Side-chain substitutions in a nanobody against a DUF317 domain-containing protein

The target is a DUF317 domain-containing protein.

Target sequence: MTVAPPGPGFSTSVEALRLREWLLGPGQATLVMDQFSADEFHLVVDDRADVHVNSKDGSFYLGWFPSGRPGTDGEGWKIAVTGTAKVRGYQMSFDTETPADVVAAAVARVLETSRRV

Starting nanobody, numbered sequentially along the chain: EVQLVESGGGVVQPGGSLRLSCAASGFTFSDYFMHWVRQAPGKGPEWVSSILPDDRLILYADSVKGRFTISRDNSKNTLYLQMNSLRPEDTALYYCARTGRGGVFVFGSVGGLDYSSQGTLVTVSS

Structure prediction before any mutation:
């Protein structure tokens, strides 16, 4: 005797409430890197295969560390924005398992806040 | 001895397509970043595209993005470049390259890359 699947209505609101389907897995770093033009950014791949992006004016940094940044507990991404004389800059980090799609959204928002003088 | 041998070049009309191949030997292909570089007549070398060993990162020069597709087959030690919507300005000698031993690759630059000695010629003209 085989067990039949649950009848109609088993996919209830209770299942929906218990089971959120989050985006998981590190995905493709291309989603992040495609946001940087060679006109405004330098991208360097070092001998560990870590990737470093700097704006040419020195005000923005993104690092991608696919195997985790040396000396850290699994830092996979770092974003840093340089401050001014009056206002401190900021930084944020994501672990190696953070989906690139999520990192890409953060990068897109940070870049949108920039103003050209 | 490290060898990179390109093939697939030829003469096509504007809007046409070509697929370049690069056969690699003499090193562990799956451990290296692989690149395409081109050199138009009378000009310096220009970086075109790069692919990581595990394809989690693929990069294109702005001039080819959306038209060219880089890929690799680690089981065959082969790098590919699918070129669509070709334009006369894509006319060049195309080289495959790897990141040099212990070297750093700078996006948009050809410094630090090991080129093949021959390349494959692509000519786009009416």
């Amino acid at each position: 005797m085989t067990v039949a699947p649950p009848g109609p209505g088993f996919s209830t609101s209770v299942e929906a409430l218990r089971l959120r389907e989050w985006l998981l897995g590190p995905g493709q770093a291309t989603l992040v890197m495609d946001q940087f033009s060679a006109d405004e950014f330098h991208l360097v791949v070092d001998d560990r295969a870590d990737v470093h992006v700097n704006s040419k004016d020195g005000s923005f940094y993104l690092g991608w560390f696919p195997s985790g940044r040396p000396g850290t507990d699994g830092e996979g991404w770092k974003i840093a924005v340089t401050g001014t004389a009056k206002v401190r800059g900021y930084q944020m980090s994501f672990d190696t398992e953070t989906p690139a799609d999520v990192v890409a959204a953060a990068v897109a928002r940070v870049l949108e806040t920039s103003r050209r003088v | 001895e490290v060898q990179l041998v390109e093939s697939g070049g030829g003469v096509v009309q504007p809007g046409g397509s070509l697929r370049l191949s690069c056969a690699a030997s003499g090193f562990t292909f799956s451990d290296y970043f692989m690149h395409w570089v081109r050199q138009a007549p009378g000009k310096g070398p220009e970086w075109v595209s790069s692919i990581l060993p595990d394809d989690r990162l693929i990069l294109y020069a702005d001039s080819v993005k959306g038209r060219f597709t880089i890929s690799r087959d680690n089981s065959k030690n082969t790098l590919y470049l699918q070129m669509n919507s070709l334009r006369p300005e894509d006319t060049a000698l195309y080289y495959c390259a790897r990141t040099g031993r212990g070297g750093v690759f700078v996006f948009g630059s050809v410094g630090g890359l090991d080129y093949s000695s021959q390349g494959t010629l692509v000519t786009v003209s009416s």

All structures and effects described here are computed predictions of the binding interface, not measurements.

The binder with R56A is predicted to underperform the starting design, which remains the baseline. Binder Arg56 lies against target Pro26 and Trp64 and hydrogen-bonds to the backbone of Gly27 and Ala29. With alanine the binder cannot be placed reliably, probably because a methyl group cannot replace the long side chain.

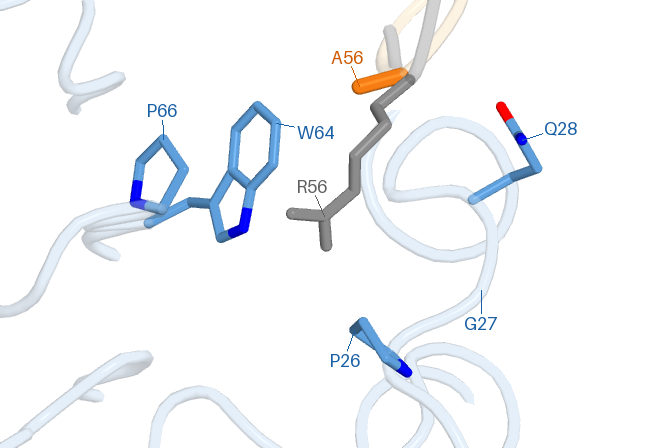
R56A, with the old side chain in gray, the new one in orange and target residues, including Pro26, Gly27 and Trp64, in blue. In every panel, a dashed line is a polar contact in that particular model; the text follows the consensus of the predictions, so the two can differ.

Carrying F105Y, the binder is expected to bind the target more readily, and this mutant becomes the baseline. Either ring rests on target Val45, and either backbone hydrogen-bonds to that residue's backbone. The contacts do not explain the gain.

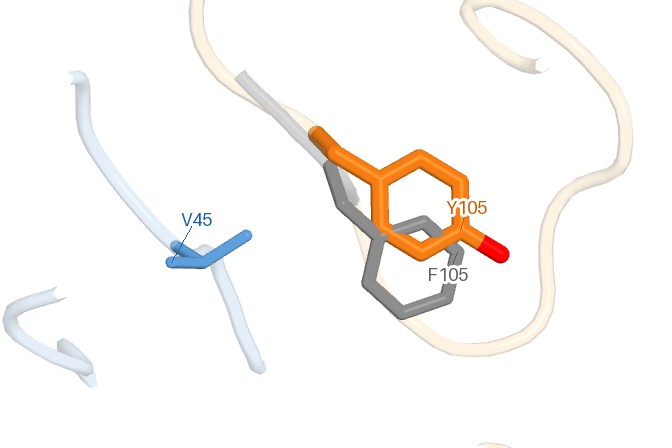
F105Y beside target Val45.

After L57F and I58T, the binder is predicted to bind far more loosely. Binder Leu57 sits against target Thr30, Met33 and Trp64, while Ile58 makes a backbone hydrogen bond to Thr30. The mutant has no dependable binding position. A bulky ring at 57 or a smaller, polar residue at 58 could be responsible.

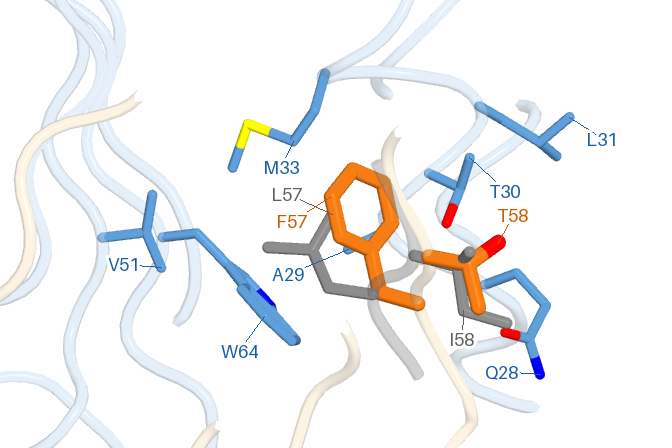
L57F and I58T laid onto the earlier design's pose, near target Thr30, Met33 and Trp64.

Mutant I58L is modelled as a weaker binder. Ile58 bonds to target Thr30 through the backbone, which leucine could also do, yet the mutant's placement is uncertain. Isoleucine branches closer to the main chain and may hold this segment in a more suitable shape.

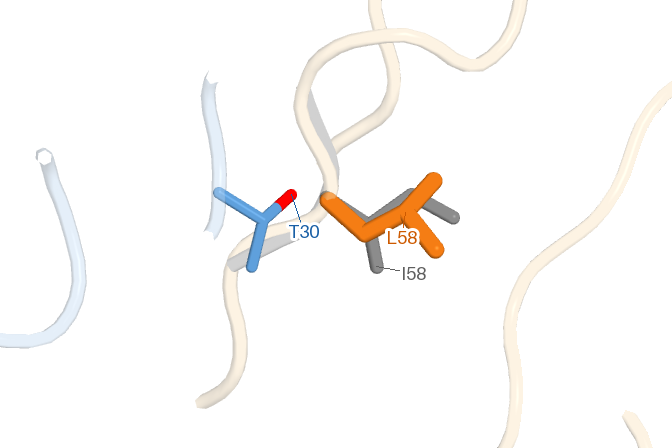
I58L beside target Thr30.

The binder with D55G and Y105F is predicted to outbind the baseline by a wide margin, and both substitutions are carried forward. Binder Asp55 only grazes target Gln28, whereas Gly55 makes a backbone hydrogen bond to it. The restored Phe105 keeps the contacts with target Val45, and binder Phe107 trades packing on Val45 for Ala38. Since phenylalanine at 105 was less favorable earlier, D55G is the likelier source of the gain, although this mutant does not isolate it.

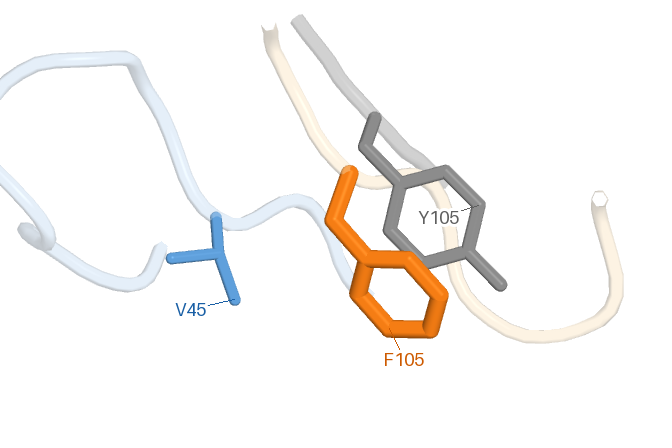
Y105F beside target Val45.

With R56A on this new baseline, the binder is expected to bind much less readily. Arg56 still meets target Pro26, Gly27 and Trp64, and its backbone now pairs with both Ala29 and Thr30. Alanine again leaves the complex poorly defined, suggesting that the improved interface still depends on arginine.

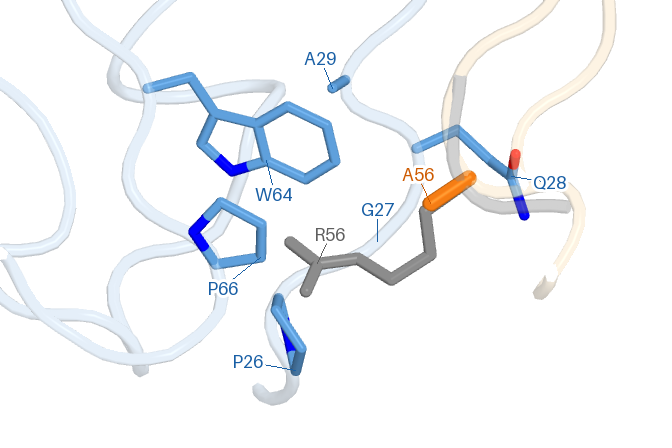
R56A near target Pro26, Gly27, Ala29 and Trp64.

After R56G and L59I, computed binding is far looser, and no reliable arrangement emerges. Glycine removes the side chain that lies on target Pro26 and Trp64, while isoleucine reshapes the one touching target Leu43. Given the alanine mutants, losing arginine may be enough to explain this, and the effect of L59I remains unknown.

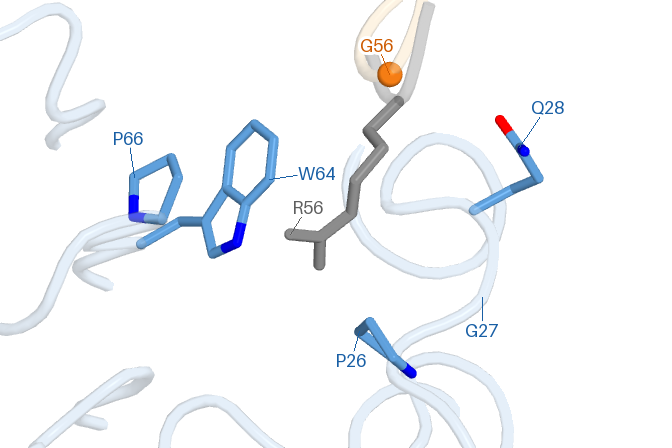
R56G near target Pro26, Gly27 and Trp64.

Mutant G55E is modelled as equivalent to the baseline, so glycine stays. Glutamate gives up the backbone hydrogen bond to target Gln28 and only brushes that residue. Apparently the bond is dispensable and a negative charge is tolerated, so the earlier gain may reflect the removal of something specific to aspartate.

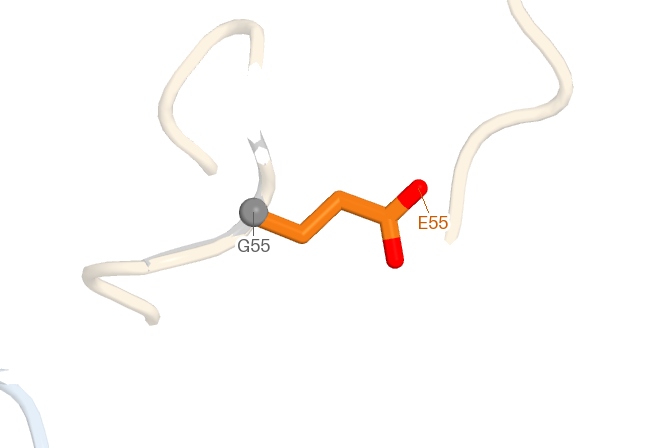
G55E, with no target residue close enough to be drawn.

The binder with F33Y and R56L is predicted to fall far short of the baseline, and its position on the target is unresolved. Tyrosine adds a hydroxyl to a ring that touches the nonpolar target Val45. Leucine could in principle pack against target Pro26 and Trp64, but it lacks arginine's reach and hydrogen-bonding group. Either change may contribute.

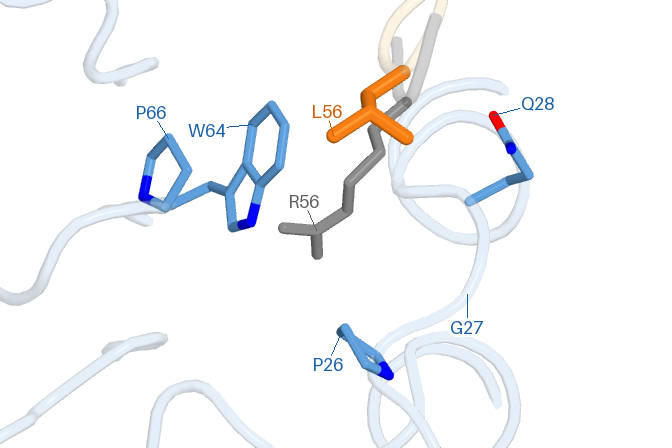
R56L near target Pro26, Gly27 and Trp64.

Carrying G102K, the binder is expected to bind much less readily. Binder Gly102 makes only slight contact with target Asp47, so lysine might seem to offer a salt bridge, but the mutant yields no trustworthy complex. The loop may need glycine's small size or its freedom to adopt unusual backbone angles.

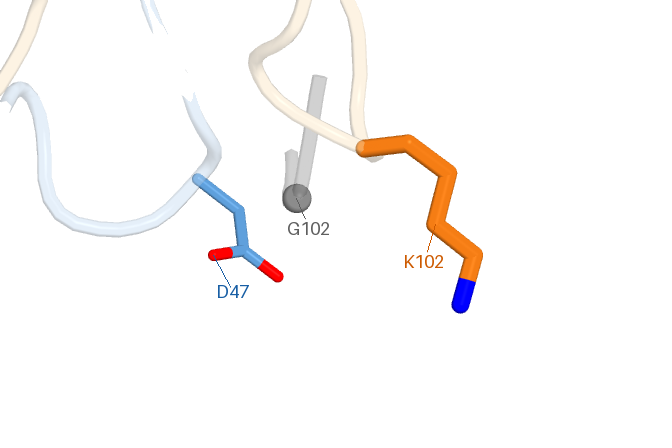
G102K beside target Asp47.

After I58H, the binder is predicted to bind far more loosely. Histidine keeps the backbone hydrogen bond that isoleucine makes to target Thr30, so the contacts do not account for the loss.

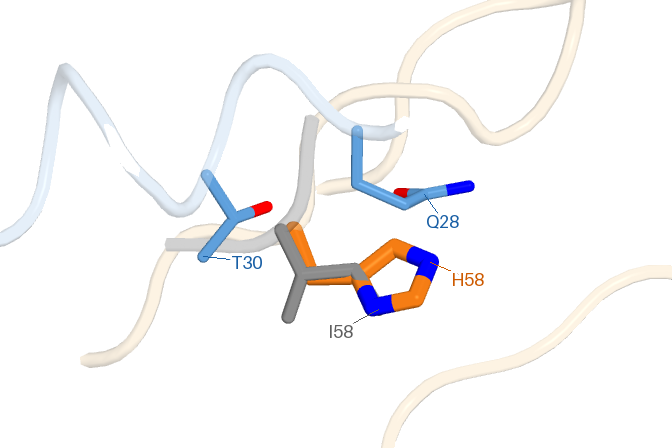
I58H near target Gln28 and Thr30.

Mutant I58S is modelled as a severely compromised binder. Its placement is too uncertain to show whether the bond to target Thr30 survives. With a small polar residue, a ring and an isomer all faring worse, position 58 seems to favor isoleucine's particular nonpolar shape.

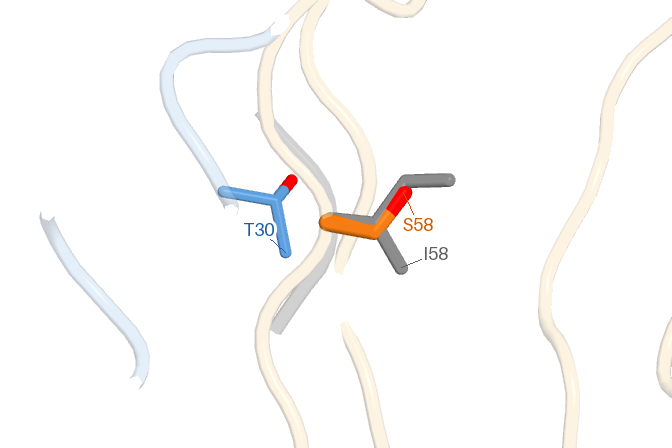
I58S beside target Thr30.

The binder with L57Y and I58D is predicted to underperform the baseline greatly, with no settled binding position. Tyrosine brings a larger, more polar group to where Leu57 meets target Met33 and Trp64, and aspartate puts a charge on the residue bonded to Thr30. Because position 58 is sensitive by itself, the effect of tyrosine cannot be separated.

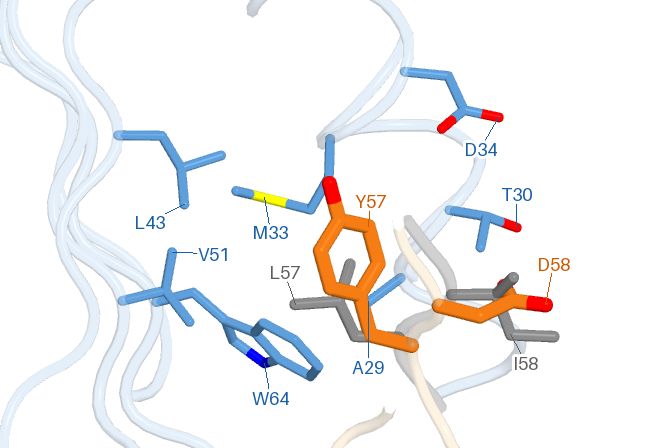
L57Y and I58D near target Thr30, Met33, Asp34 and Trp64.

With R56H, the binder is expected to bind much less readily and cannot be positioned with confidence. Histidine can both stack and hydrogen-bond, but it is shorter than arginine and mostly uncharged. It probably cannot span target Pro26, Gly27 and Trp64 in the same way.

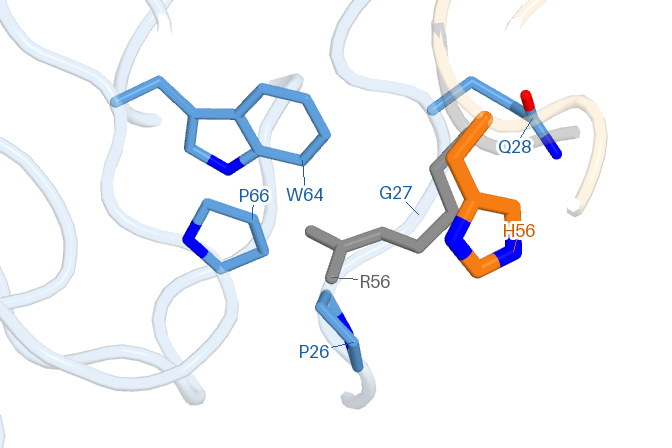
R56H near target Pro26, Gly27 and Trp64.

After F107K, the binder is predicted to bind more tightly, and the substitution is kept. Lysine loses phenylalanine's contact with target Ala38 but retains both the packing and the backbone pairing with Leu43. Its hydrocarbon stem may stand in for the ring while its charged tip stays in water, though the contacts alone do not explain the gain.

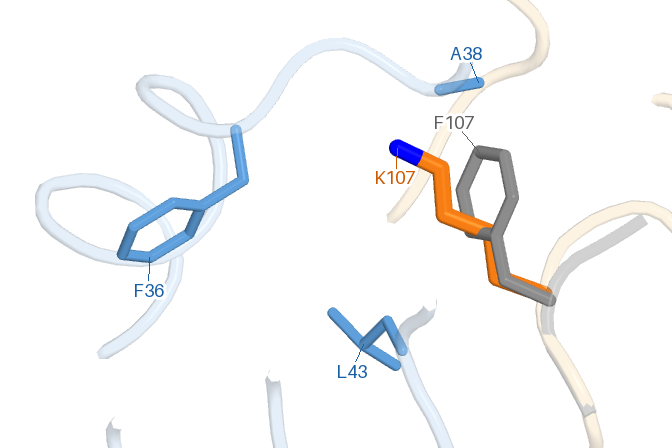
F107K near target Phe36, Ala38 and Leu43.

The best design of the series differs from the start by D55G and F107K and has a confidently modelled interface, with far better predicted binding. Its sequence is: EVQLVESGGGVVQPGGSLRLSCAASGFTFSDYFMHWVRQAPGKGPEWVSSILPDGRLILYADSVKGRFTISRDNSKNTLYLQMNSLRPEDTALYYCARTGRGGVFVKGSVGGLDYSSQGTLVTVSS

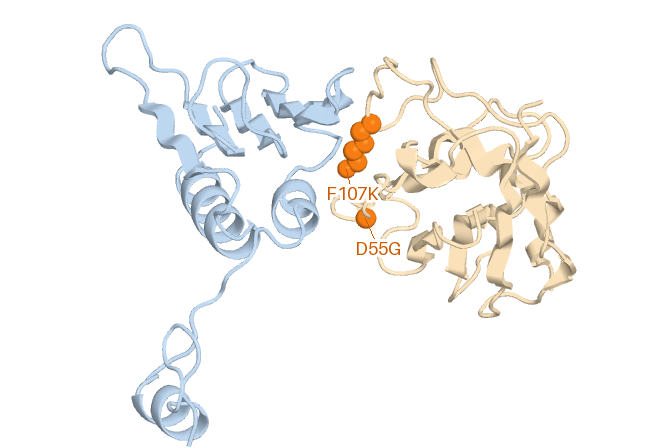
The whole final complex, with the target in pale blue, the binder in pale orange and the side chains that differ from the start as orange spheres.

The predictions favor a binder that holds this target with two segments. In the first, Arg56 reaches along target Pro26, Gly27 and Trp64, and Ile58 supplies a branched, nonpolar side chain where the backbone bonds to Thr30. Binder Leu52, Leu57 and Leu59 cover the nonpolar target residues Trp64, Met33 and Leu43, and position 55 accepts glycine or glutamate. Nearby, binder Lys65 forms a salt bridge with target Asp34, although its importance is untested.

In the second segment, binder residues 104 to 107 run along the target strand from Leu43 to Asp46, pairing backbones and packing side chains. An aromatic ring at 105 joins binder Phe33 on target Val45, and lysine is preferred to phenylalanine at 107. The predictions argue against replacing Arg56 or Ile58, even conservatively, and against lysine in place of Gly102. Aromatic residues at 57, tyrosine at 33 and isoleucine at 59 appear only in unfavorable double mutants, so their own effects remain open.